# Mutating a minibinder against a Paraburkholderia DUF6984 protein

A tryptophan sits in a loop just past the end of a strand in the target, a DUF6984 family protein from Paraburkholderia. A 70-residue minibinder was mutated against this protein. Nothing was measured: all structures and outcomes here were computed predictions.

Target sequence: MLRQLTEGETAFIRQIASRLEPADGERLLSDLACARAESQLEDGSLVHFYLDGYVRPAHVGQHTFPFEGRLTDADGAAVCVLLFADPGNRLLELEFLRWADGYLQGPDWATLQIVVKPSPL

Starting binder: MSEELKEAIEWLKENKEEIKDEVKDKGRATIKDDGLGKFFVIVEIDEDENLTFYIYNKEGEFLEEVEYEN

Predicted structure:
């Protein structure tokens, strides 16, 4: 069942949008305004966004936005959160990565820190 | 670069063709495997079937980006 985005999801996406080039940020905010969310896994670690009226292109070329979130899970475990775009650069998915054993417990959005994706060189 | 990170990168190199076959349909995947030790990997594939691996530690910190051309 499609749902509204949570306050945490919304705030994360808005923070990324504010850090992008203006045209890219405006597009992401426009996507956010028409987005509905659907969790793909029981622990909530993968969220797919549906954009009203938009037909997604073929899957190849999905990529991250150039920012990463760092959070703490409910049990204190480290969590990374990533935001993905489709090949048309439209809002696609949000994924939490938890290293510790077990499923995502409940990431604490109050601990969020946004980090620019570092260049290897 | 730590020895563990070097081992993870070597594992990715050894398994890149199998990974490519698995990721073609989706365009990306998240990999957590015993061969990667303490690391997570996000793999992306482009239109030319080139692979990019993004390597993270157990704290969710981005460490390294590795590319393999088709």
């Amino acid at each position: 069942m499609l749902r509204q985005l949570t306050e945490g999801e919304t705030a994360f996406i808005r923070q990324i949008a504010s850090r992008l080039e203006p045209a890219d940020g405006e597009r992401l905010l426009s996507d956010l305004a028409c987005a509905r969310a659907e969790s793909q896994l029981e622990d909530g670690s993968l969220v797919h966004f549906y954009l009203d009226g938009y037909v997604r292109p073929a899957h190849v070329g999905q990529h991250t936005f150039p920012f990463e979130g760092r959070l703490t899970d409910a049990d204190g475990a480290a969590v990374c959160v990533l935001l993905f775009a489709d090949p048309g650069n439209r809002l696609l998915e949000l994924e939490f990565l938890r290293w510790a054993d077990g499923y995502l417990q409940g990431p604490d959005w109050a601990t969020l820190q946004i980090v620019v994706k570092p260049s290897p060189l | 670069m730590s020895e563990e990170l070097k081992e993870a990168i070597e594992w990715l190199k050894e398994n890149k063709e199998e990974i490519k076959d698995e990721v073609k349909d989706k365009g990306r995947a998240t990999i957590k495997d015993d061969g990667l030790g303490k690391f997570f990997v996000i793999v992306e594939i482009d239109e030319d079937e080139n692979l990019t691996f993004y390597i993270y530690n157990k704290e969710g910190e981005f460490l390294e980006e590795v590319e393999y051309e088709n």

The starting binder, which had no reliably predicted pose, served as the first lead. Each mutant was made from the current lead and compared with it. Mutations always refer to the binder.

## Binder positions 56, 62 and 65

With F62W and E65R, the modelled complex seemed about as tightly bound, and the lead was unchanged. Loop residue W62 lay against target P118 and S119, and R65, in the third strand, against target P120. These contacts with the target's tail brought no clear advantage.

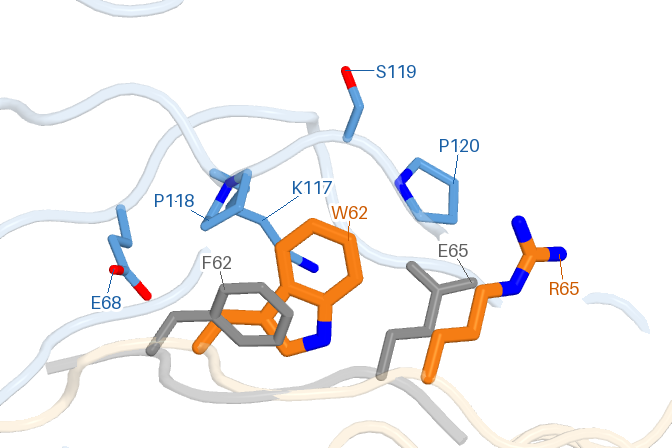
F62W and E65R near target P118, S119 and P120, with old side chains gray, new ones orange and target residues blue. Only one of the repeated predictions is pictured each time, with dashes for its possible hydrogen bonds; the text counts only contacts that most of the models share.

With F62L, the binder was predicted to grip the target worse. Neither the aromatic ring nor the smaller leucine gave a dependable pose, so contacts could not explain the drop.

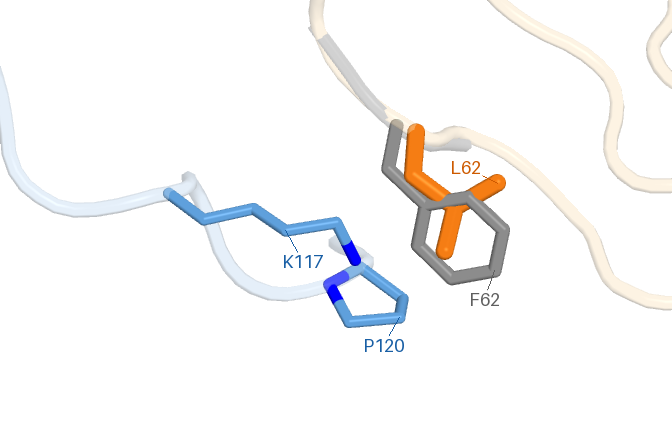
F62L near target K117 and P120, with the old binder overlaid on the new pose.

Y56N was classified as affinity-reducing in the prediction. A short amide replaced a ring in the second strand, and the binder's placement remained uncertain.

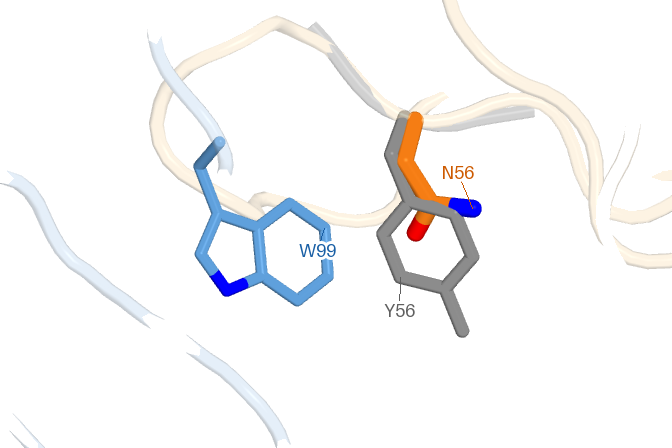
Y56N near target W99, with the old binder overlaid on the new pose.

F62Q was a predicted loss for binding, again without a trustworthy pose. Leucine and glutamine had both fallen short where tryptophan held level, hinting that the starting binder preferred a ring here.

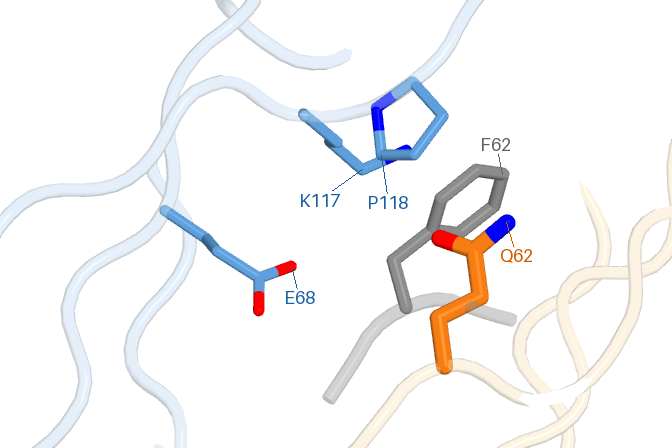
F62Q near target E68, K117 and P118.

## The target's strands around Q62 and E95

Introducing A29N, I45M and Y54E gave tighter predicted binding, and this mutant became the current lead. In the now defined pose, loop residue N29 hydrogen-bonded to target Q62, E93 and E95 and rested against F84. An amide can both donate and accept hydrogen bonds, which suits such a polar patch.

In the first strand, M45 lay against target V60 and G61 and paired backbone to backbone with Q62. In the second, E54 formed a salt bridge with target K117. No single mutation could be credited.

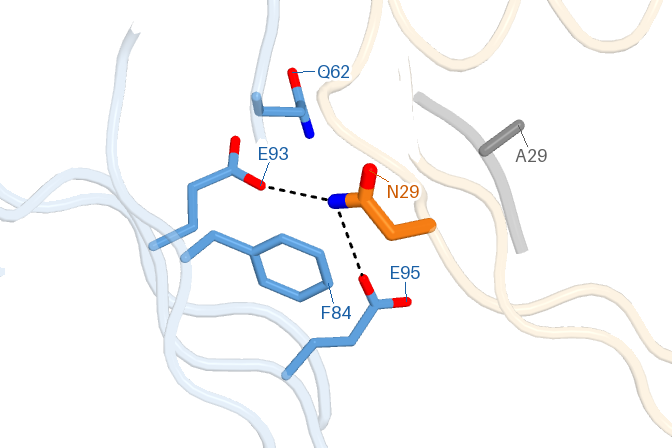
A29N among target Q62, F84, E93 and E95.

After T30S, I42M and F62D, the complex was expected to form far less readily. In the lead, T30 had hydrogen-bonded to target E95 and touched L97, I42 had covered target L82 and L97, and F62 had lain along the target's tail. The mutant could not be placed reliably, perhaps because nonpolar packing was disturbed at several places at once.

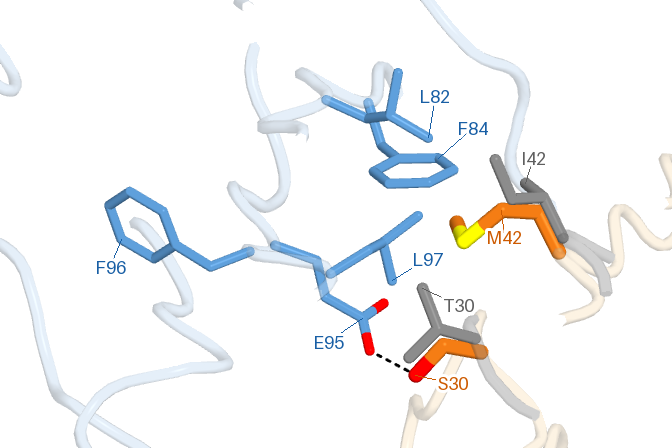
I42M and T30S near target L82, F84, E95 and L97.

With K26R, the modelled complex seemed more tightly bound, and the mutation was kept. K26, in a loop, had only grazed target L46 and E93, and R26 had no consistent partner, so direct contacts did not explain the gain. Elsewhere, binder R28 gained a backbone hydrogen bond to target Q62, F40 reached target L97, and I42 traded target L97 for F84. N29 lost its backbone bond to target E95.

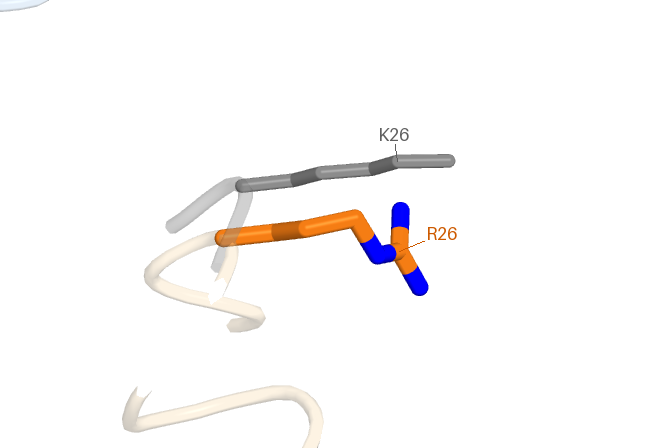
K26R, with no target residue near enough to draw.

## Target E68, T64 and the tail

With Y56R and F62T, the binder was predicted to grip the target far better, and both were carried forward. Y56 had leaned on target W99. R56 instead formed a salt bridge with target E68 and touched P118, despite the nearby positive charge of target R70.

Where F62 had met only target P118, T62 ran along P118 to P120 and hydrogen-bonded to the backbones of P118 and L121. Binder E44 also gained a salt bridge with target K117. Charge pairing and a closer fit to the tail may both have helped.

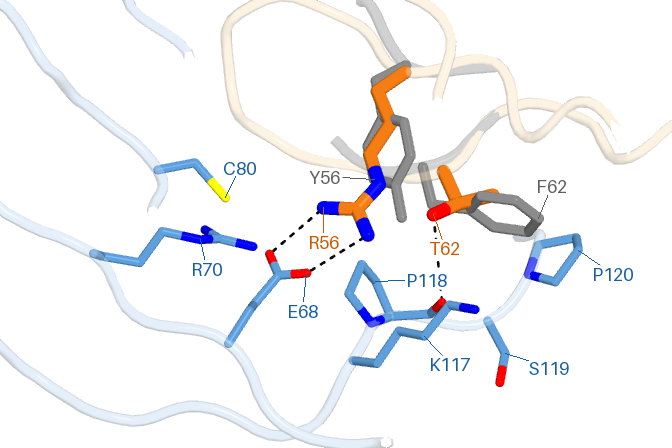
F62T and Y56R near target E68, R70 and K117 to P120.

The mutant with I42K, E44D and D46Y was classified as strongly affinity-reducing in the prediction. I42 had sat against target L82 and F84. K42 kept L82 and bonded to target T64, but brought a positive charge close to target K117. The shorter D44 lost the bonds E44 had made to the T64 and K117 side chains. New contacts from Y46 to target H63 and from binder E65 to K117 apparently did not compensate.

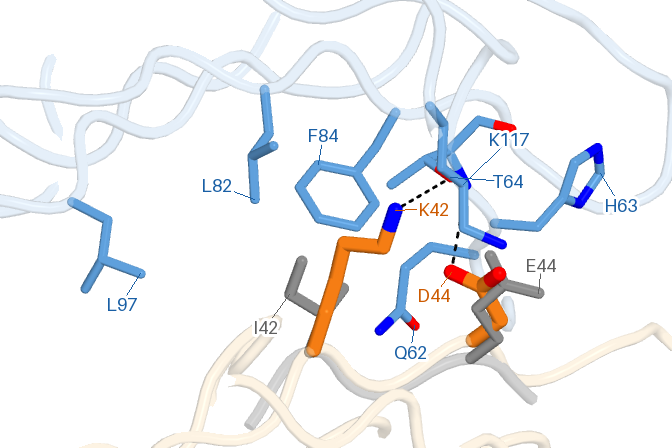
E44D and I42K near target H63, T64, L82, F84 and K117.

Together, N29L, E54Y and T62F were a large predicted loss for binding. Each removed a polar interaction: L29 lost the hydrogen bonds to target E93 and E95, Y54 lost the salt bridge with target K117, and F62 touched the tail without hydrogen-bonding to it. The pose also shifted, further obscuring each mutation's share.

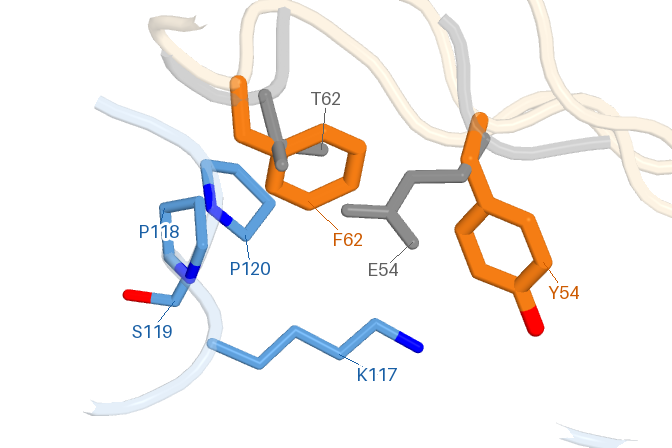
T62F and E54Y near target K117 to P120.

## The binder loop facing target E93

Introducing N29R, K38W and V43T gave much looser predicted binding. R29 held none of the contacts N29 had made with target F84, E93 and E95. Position 38 stayed at the fringe of the interface, and T43 preserved the backbone bond to target Q62. Losing N29 was a plausible cause, though it was not isolated.

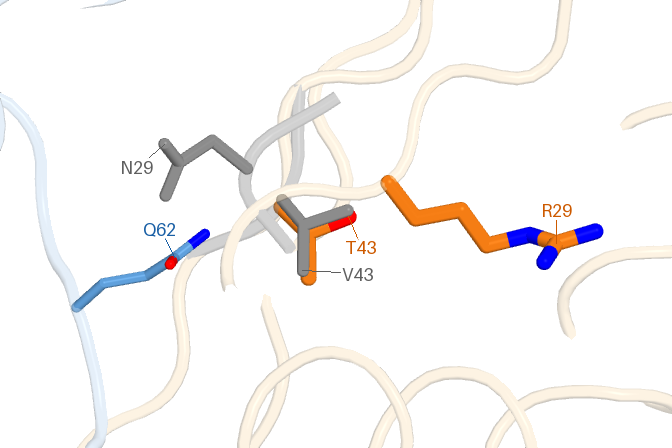
N29R and V43T near target Q62, with the old binder overlaid on the new pose.

After G27E, the complex was expected to form more readily, and this mutant became the current lead. Glycine had made no lasting contact, and E27 merely brushed target L46. Its neighbour R26, however, now formed a salt bridge with target E93 and hydrogen bonds to Q62 and the V60 backbone. Replacing a flexible glycine may have favored a loop shape that presented the arginine. Hydrogen bonds from binder R28 to target Q62 and from T62 to target P118 were lost.

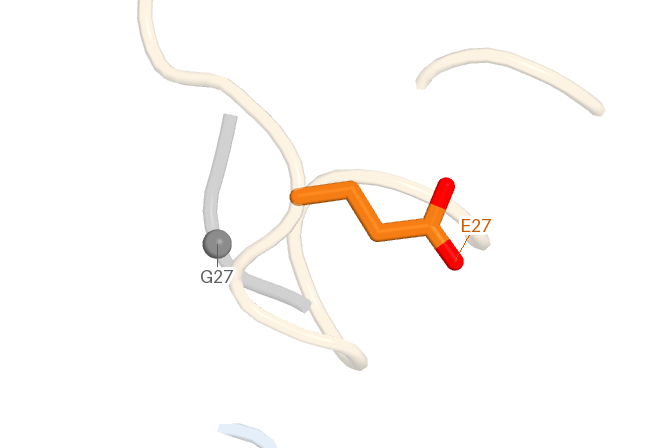
G27E, with the old binder overlaid on the new pose and no target residue near enough to draw.

## Charged patches at target E68, E93 and K117

With the reversion R56Y, the modelled complex seemed more loosely bound. Tyrosine still touched target W99 and hydrogen-bonded to K117, but the salt bridge to target E68 disappeared, as did the one between binder E44 and K117. This single mutation indicated that R56 mattered in its own right, probably through its charge.

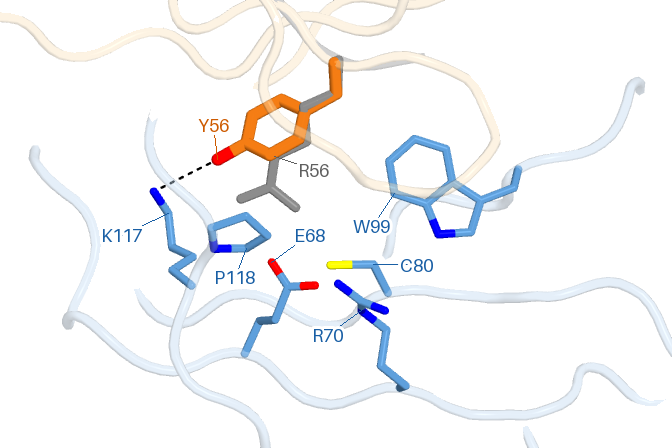
R56Y near target E68, R70, W99 and K117.

With R26N, F40V and R56Y, the binder was predicted to grip the target far worse, and no dependable pose remained. The arginines had paired with target E93 and E68, while F40 had covered target L97 and W99. The drop exceeded that of R56Y alone, suggesting a further cost from shortening residue 26, residue 40 or both.

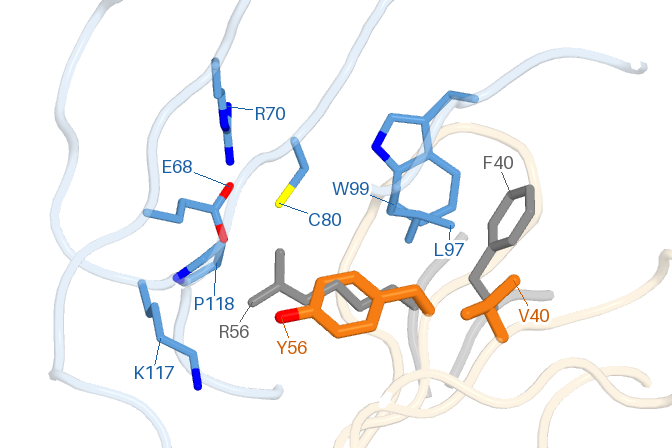
R56Y and F40V near target E68, L97 and W99.

The mutant with V23T, R26K and E54K was classified as strongly affinity-reducing in the prediction. Its placement was uncertain, leaving only the old contacts as clues. Helix residue V23 had skimmed target V60 to Q62, and lysine may not have reproduced the hydrogen bonding of R26. E54K reversed the charge facing target K117, plausibly turning attraction into repulsion.

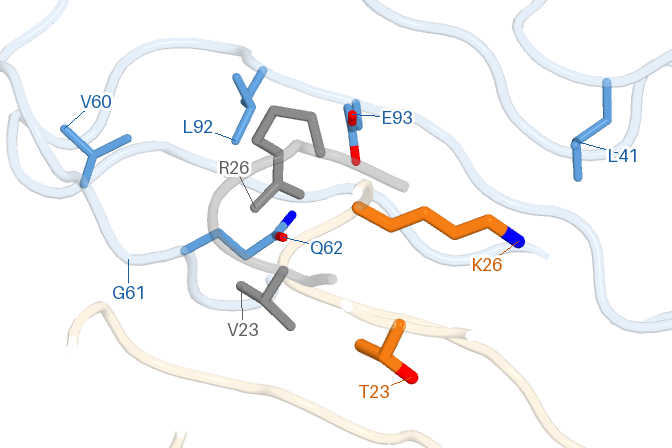
R26K and V23T near target V60, G61, Q62 and E93.

The combination of R26D, N29R and V43I was a predicted loss for binding. D26 lost the contacts of R26. R29 took over the salt bridge with target E93 and kept Q62 and F84, but not E95, while I43 retained the backbone bond to target Q62. Binder K32 left the backbones of target R98 and A100 for E95. This partial replacement may explain why the loss was milder than in the earlier N29R mutant.

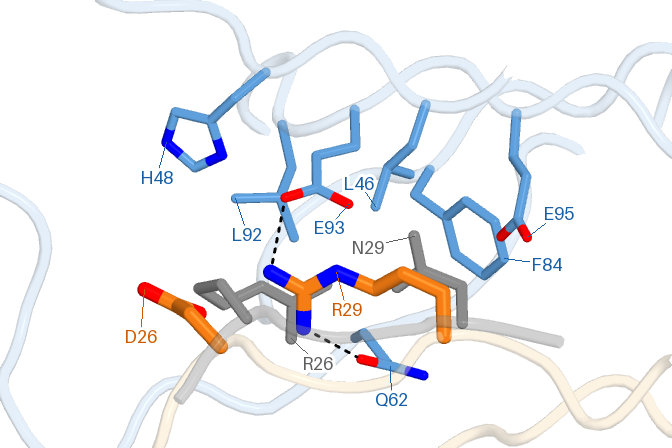
N29R and R26D near target Q62, F84, E93 and E95.

Introducing E44Y, R56E and E59D gave much looser predicted binding. Y44 still met target H63 and T64 but lost the salt bridge with K117. E56 paired with K117 instead, yet sat near target E68, where like charges probably repelled. Loop position 59 went from slight contact with target R70 to none that persisted.

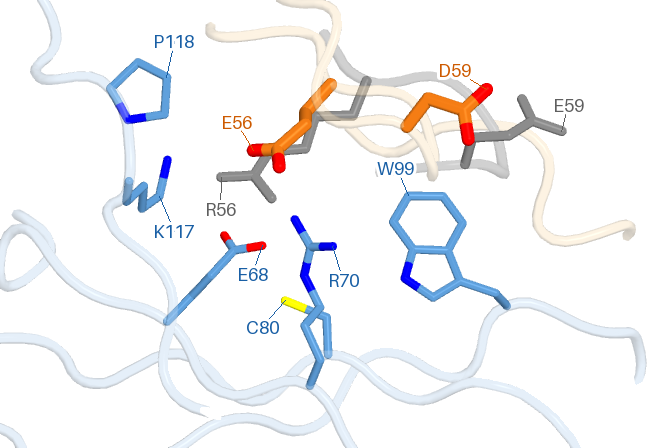
R56E and E59D near target E68, R70 and K117.

## The whole interface

The best design was the lead established by G27E, carrying K26R, G27E, A29N, I45M, Y54E, Y56R and F62T. Its predicted binding was far better than that of the start, and its interface was confidently modelled.

Final binder: MSEELKEAIEWLKENKEEIKDEVKDRERNTIKDDGLGKFFVIVEMDEDENLTFEIRNKEGETLEEVEYEN

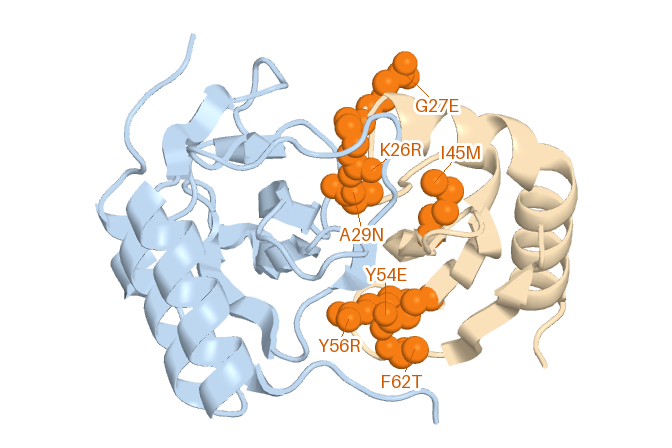
The final complex, with the target pale blue, the binder pale orange and side chains that differ from the start as orange spheres.

The predictions favored a nonpolar patch flanked by matched polar groups. Binder F40 and I42, helped by T30, covered target L82, F84, L97 and W99, while V43 and M45 held target Q62 through backbone bonds. Around target Q62, E93 and E95, the preferred loop had arginine at 26, a small amide at 29 and glutamate rather than glycine at 27. Toward the tail, the models favored glutamates at 44 and 54 for target K117, arginine at 56 for target E68, and threonine at 62 along target P118 to P120.

Of these preferences, only those at 26, 27 and 56 were isolated by single mutations. The predictions argued against placing like charges beside target E68 or K117, shrinking or charging the nonpolar residues, and replacing the hydrogen-bonding side chains at 29, 44 and 54 with bulkier ones.